Side-chain changes in a minibinder against RelE/StbE

The target is the bacterial mRNA interferase RelE/StbE.

Target sequence: MAERKRLDFSISFRRAYQQLPAEIQAKVDKQLRLFKNNPGHPSLKIHPIRGTDGIWEAYVDIHYRFTFEIHKDWYLFRMVGTHDILKKEARR

Starting binder sequence: MQSDDELMFWMLRTRIQTLRKELREARREGKSRSEIERLARLLRGAIAGFRAFLRRLREAERRR

All structures and binding outcomes described here are computed predictions, and none has been checked by experiment.

Does D4->S give the binder better predicted affinity than the starting design has? No, poorer affinity. D4, in the binder's first helix, forms a salt bridge with target K36, and with serine there the binder cannot be placed reliably on the target. Serine is shorter and uncharged, so it probably cannot replace the interactions of the carboxylate.

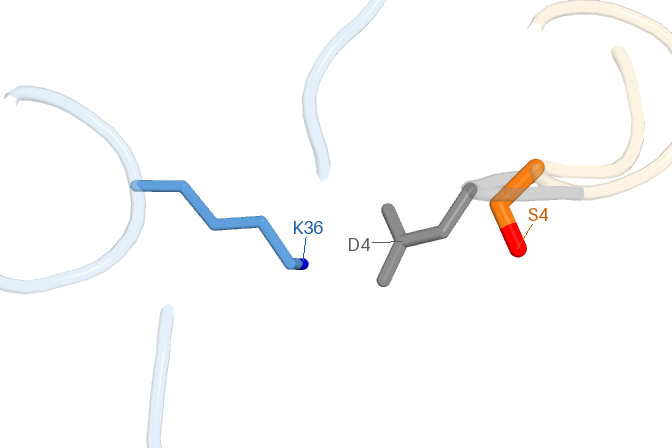
D4->S laid onto the earlier design's pose near target K36, with the old side chain in gray, the new one in orange and target residues in blue. Throughout, dashed lines are the polar contacts of just the one model drawn; the text goes by what most predictions agree on, which may be fewer bonds.

What does W10->Q do to predicted binding? It impairs it severely. W10, in the first helix, lies against target R14, Y17 and Q18, whereas the glutamine variant has no dependable binding position. Glutamine likely offers too little surface to stand in for the broad indole ring.

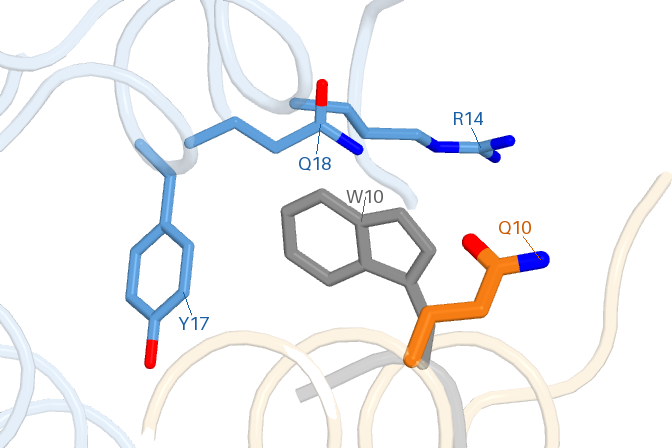
W10->Q with target R14, Y17 and Q18.

Is E22->K expected to make this a better binder? No, a much worse one. Binder E22, farther along the first helix, hydrogen-bonds to the backbone of target A22, and with lysine the arrangement of the complex becomes uncertain. Glutamate can accept a hydrogen bond from a backbone NH and lysine cannot, which may explain the loss.

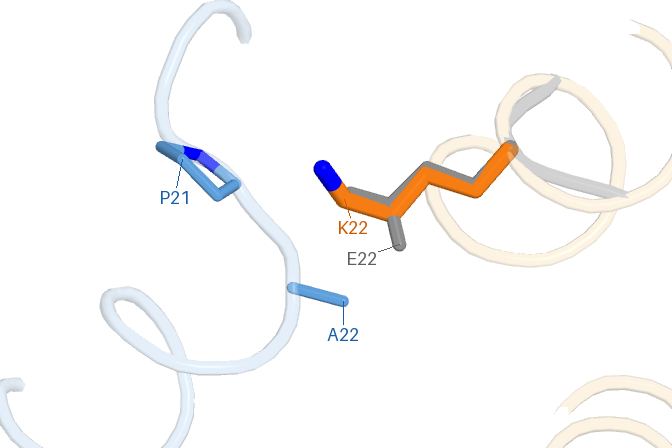
E22->K laid onto the earlier design's pose beside target P21 and A22.

Should T14->W be kept for affinity maturation? No, it is predicted to undermine binding badly. T14 in the first helix rests against target Y17 and Q18, and no convincing complex emerges with tryptophan. A space that suits a small threonine probably has no room for a double ring.

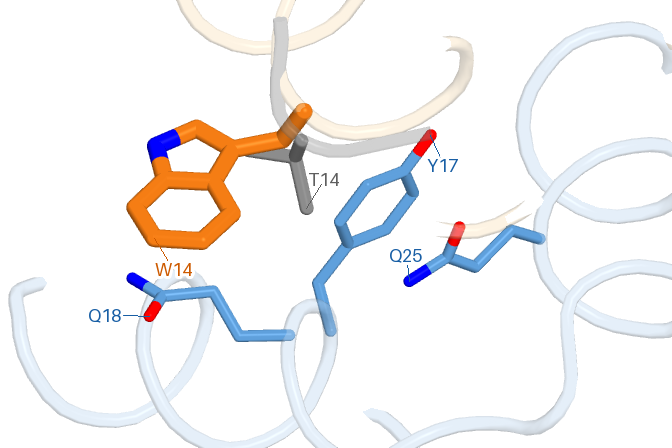
T14->W with target Y17, Q18 and Q25.

Is the W10->P variant predicted to bind less well than the best design so far, still the starting one? Yes, far less well. The ring that meets target R14, Y17 and Q18 is gone, and the binder finds no clear placement. Proline also lacks the backbone NH that a helix uses, so it may distort the first helix.

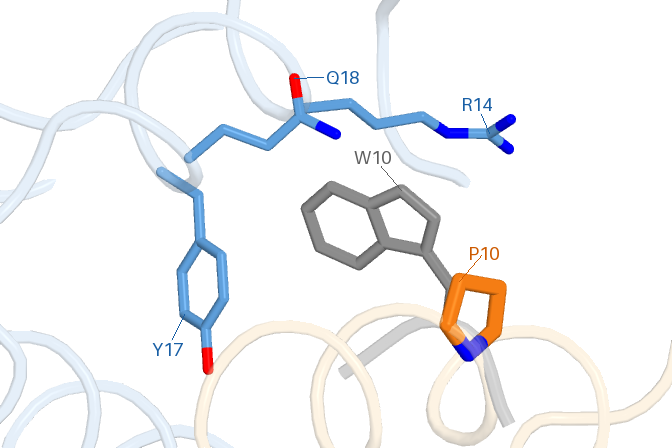
W10->P with target R14, Y17 and Q18.

Does W10->S give better computed affinity than the best design so far has? No, much poorer affinity. Again the bound position is uncertain. Serine is tiny beside tryptophan, and the similar results with glutamine and proline suggest that the common problem is lost packing against target R14, Y17 and Q18.

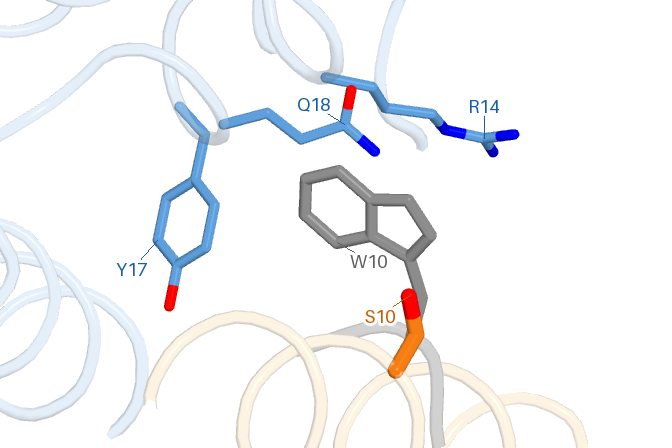
W10->S with target R14, Y17 and Q18.

How does M11->L affect predicted binding? It improves it greatly, and this variant becomes the best design so far. In the first helix, M11 lies against the charged target residue D29, while L11 instead meets target F9, Y17 and L32. Binder L7 also gains contact with the target's own L7. The compact, branched leucine appears to fit a hydrophobic patch that methionine leaves unused.

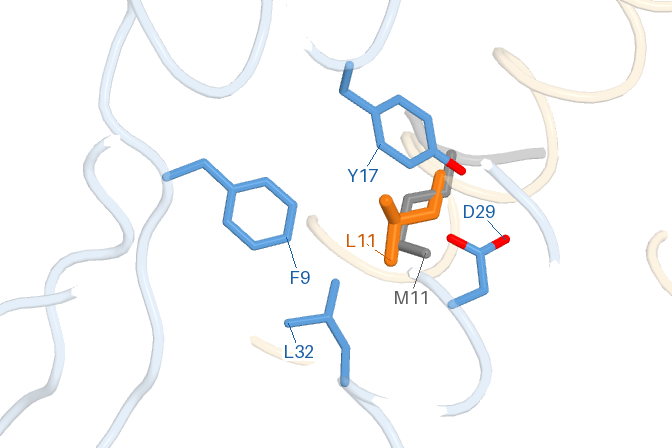
M11->L with target F9, Y17, D29 and L32.

Does E22->L make the L11 design a better binder in the prediction? No, a far worse one. Leucine cannot form the hydrogen bond that E22 makes to the backbone of target A22, and the variant has no trustworthy docked position. A side chain of roughly similar size seems insufficient without the polar tip.

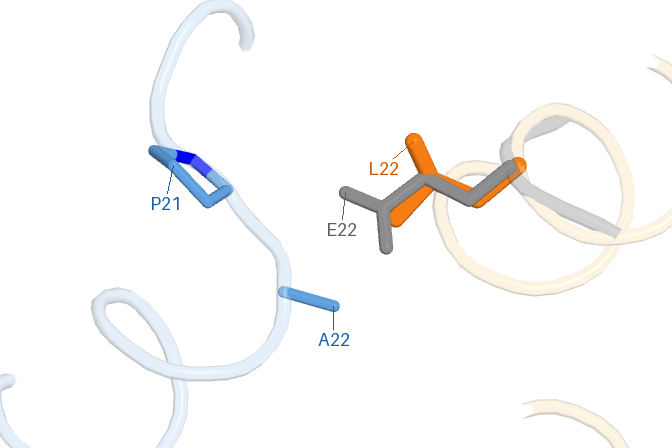
E22->L laid onto the earlier design's pose beside target P21 and A22.

Does G49->E belong in the next round of design? Yes, it is predicted to boost binding, and it is carried forward with L11. G49, in the binder's second helix, has no lasting contact with the target, while E49 just grazes target R33. Meanwhile, binder D4 loses its salt bridge with target K36. These contacts alone do not explain the gain. Glutamate may help by favoring a helix more than glycine does, or by bringing a negative charge near the arginine.

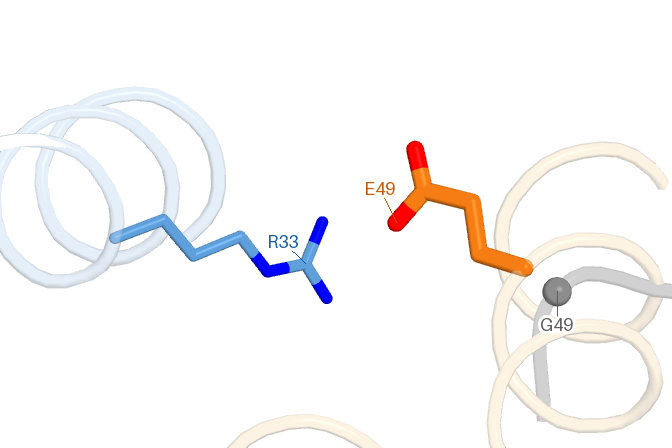
G49->E with target R33.

With L11 and E49 in place, is the W10->P variant expected to bind less well than the best design so far? Yes, less well. W10 here contacts target F9, R14, Y17 and Q18, whereas P10 only brushes R14, and the binder shifts. Binder D4 regains its salt bridge with target K36, and binder M8 meets target D29.

In exchange, D4 loses a hydrogen bond to the backbone of target L7, binder L7 leaves target D8, and binder L11 leaves target L32. The new contacts apparently cannot make up for these losses and the missing ring.

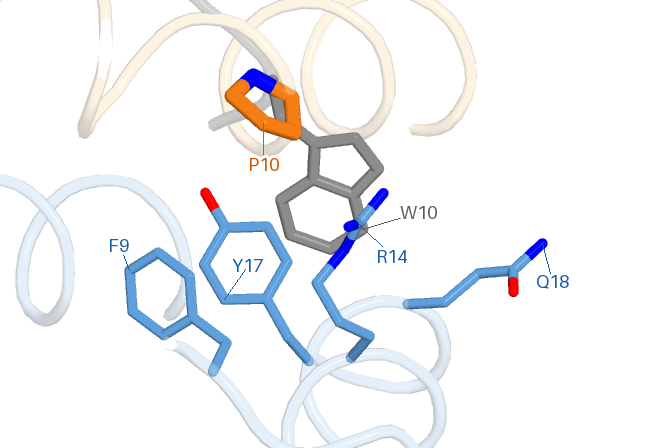
W10->P with target F9, R14, Y17 and Q18.

Does D4->H give better modeled affinity than the best design so far has? No, far poorer affinity. Binder D4 touches target L7 and K36 and hydrogen-bonds to the backbone of that leucine. H4 touches K36 and hydrogen-bonds to it, but no longer engages target L7. Together with the serine result, this suggests that the site favors a short, negatively charged group that can hold the target's strand while sitting beside a lysine.

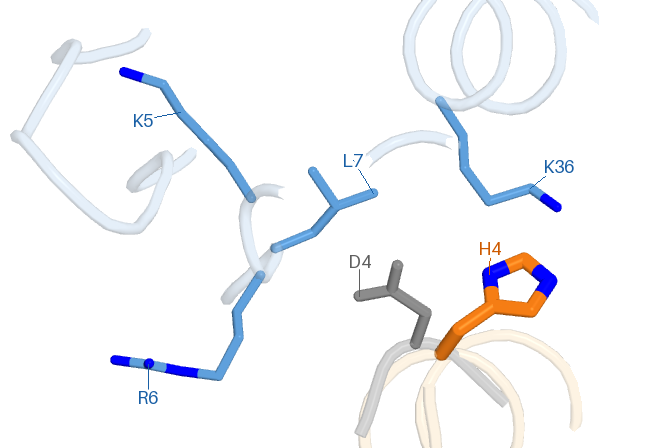
D4->H with target K5, R6, L7 and K36.

What is the predicted effect of E22->I on binding? It impairs it sharply. The side-chain hydrogen bond to the backbone of target A22 is no longer possible, and the binder's placement is unresolved. Like leucine, isoleucine presumably leaves that backbone group without a polar partner.

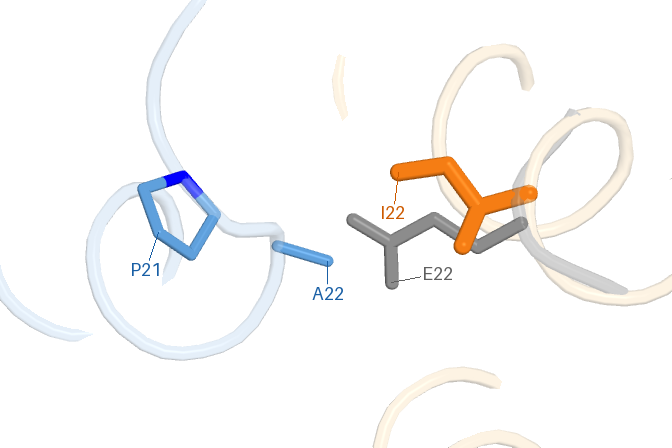
E22->I with target P21 and A22.

Is L19->A predicted to make this a better binder? Yes, it is, and A19 joins L11 and E49 in the best design so far. L19 in the first helix presses against target A22, which the smaller alanine scarcely reaches. Elsewhere, binder R15 gains packing against target D29, binder L42 meets target E23, and binder E49 forms a salt bridge with target R33. Trimming the side chain may let both helices settle more closely onto the target, so giving up a local contact can benefit the interface as a whole.

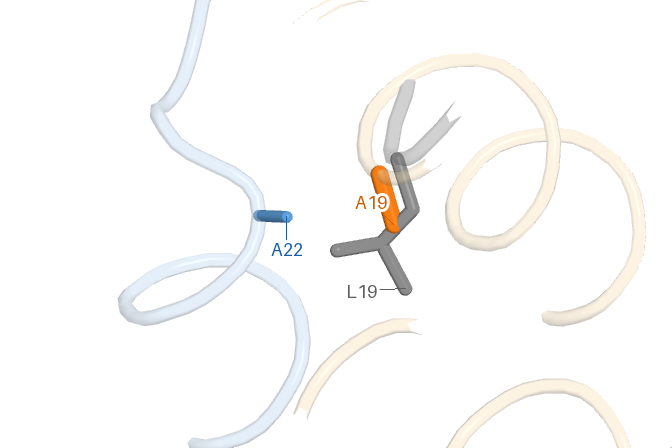
L19->A with target A22.

Should L11->F go into affinity maturation? It is optional, since predicted binding is about the same, and the best design so far keeps L11. Leucine contacts target F9, Y17 and L32, with a hydrogen bond from its backbone to Y17. Phenylalanine packs against the same residues and reaches target F13 too.

Nearer the binder's N terminus, M1 gains contact with target D8 and Q2 hydrogen-bonds to target R14. Binder D4 gains a salt bridge with target K36, but loses its packing against target L7 and K36 and its hydrogen bond to the L7 backbone. The hydrophobic patch seems to accept either side chain, with gains and losses roughly canceling.

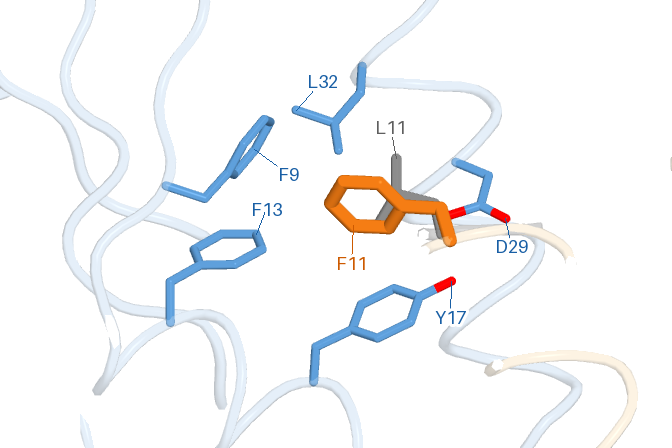
L11->F with target F9, F13, Y17, D29 and L32.

Is the T18->H variant computed to bind less well than the best design so far? Yes, much less well. T18 in the first helix nestles against target A22 and Q25 and hydrogen-bonds to Q25, while histidine yields no reliable bound arrangement. Histidine can form hydrogen bonds too, but its ring is probably too bulky or wrongly shaped for this spot.

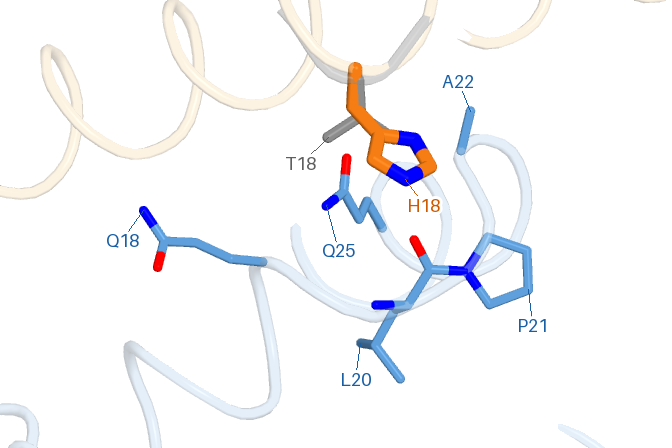
T18->H with target Q18, L20, P21, A22 and Q25.

Does E22->V give better predicted affinity than the best design so far has? No, much poorer affinity. Binder E22 now both rests against target A22 and hydrogen-bonds to its backbone, whereas V22 keeps no consistent contact with the target. Valine has no polar group to make that bond and seems too short to preserve the packing.

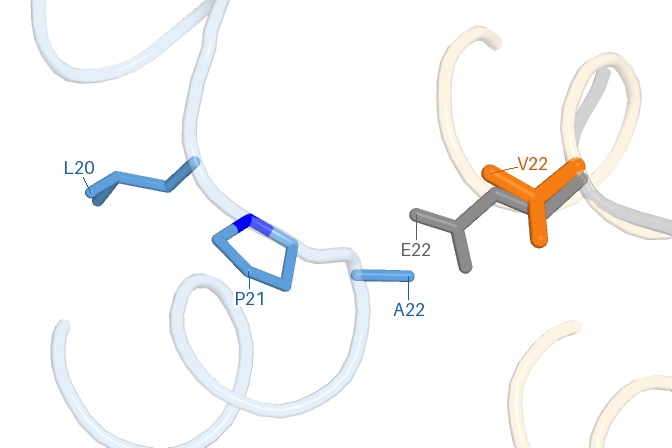
E22->V with target L20, P21 and A22.

What does E22->F do to modeled binding? It impairs it heavily. The ring lies against target P21, replacing glutamate's packing and hydrogen bond at target A22. Binder L42 picks up contact with A22, but the backbone of binder L11 loses its hydrogen bond to target Y17. Reaching the target with nonpolar surface appears to be no substitute for the polar interaction.

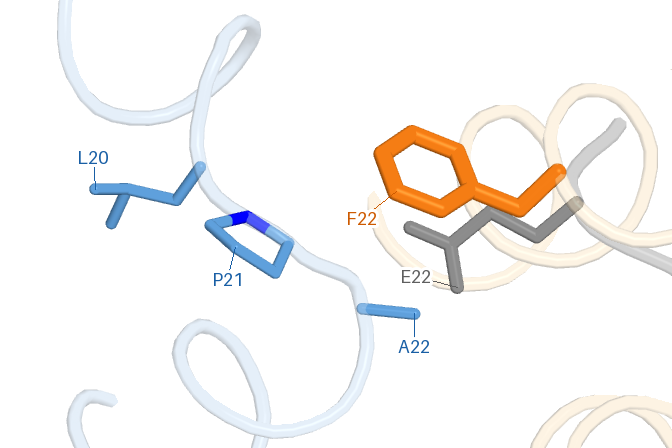
E22->F with target L20, P21 and A22.

Is E22->S expected to make this a better binder? No, a worse one. S22 makes no persistent contact, so its position no longer holds target A22. Binder L11 gains contact with target D29 and binder L42 with target A22, while the L11 backbone loses its hydrogen bond to target Y17. Serine is probably too short to bond where glutamate does. Its small, polar side chain may explain why the penalty is milder than for the other replacements here, though the contacts do not settle this.

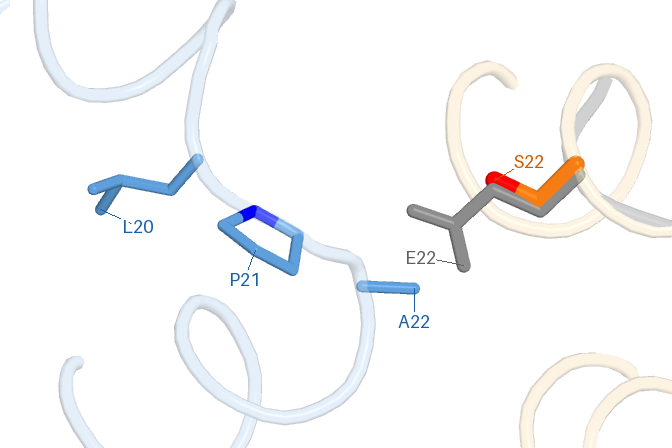
E22->S with target L20, P21 and A22.

The best design overall carries M11->L, G49->E and L19->A. It is predicted to bind far better than the starting design, and its interface is modeled with confidence.

Final binder sequence: MQSDDELMFWLLRTRIQTARKELREARREGKSRSEIERLARLLRGAIAEFRAFLRRLREAERRR

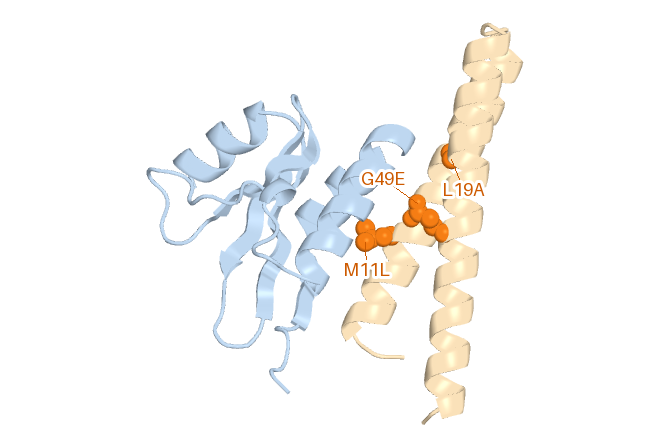
The whole final complex, with the target in pale blue, the binder in pale orange and the side chains that differ from the start as orange spheres.

Against this target, the predictions favor a first helix with a hydrophobic center and polar anchors on either side. At the center, binder W10 spreads its large ring over target F9, R14, Y17 and Q18, and binder L7 lies along target L7, D8 and F9. Position 11 does best with leucine or phenylalanine, which reach target F9, Y17 and L32. The anchors are both acidic and both hydrogen-bond to the target's backbone, binder D4 at target L7 and binder E22 at target A22.

Small side chains are favored at binder positions 14, 18 and 19: threonine against target Y17 and Q18, threonine bonding to target Q25, and alanine beside target A22. Complementary charges complete the modeled interface, with binder R15 paired with target D29 and, from the second helix, R38 with target E23 and E49 with target R33. Binder L42 also rests on target E23. Of these last four binder positions, only 49 is tested by a change.

The predictions argue against glutamine, serine or proline at binder position 10, bulky rings at 14 and 18, and serine or histidine at 4. They also argue for keeping E22, since every replacement tried, whether positive, nonpolar or small and polar, lowers predicted binding.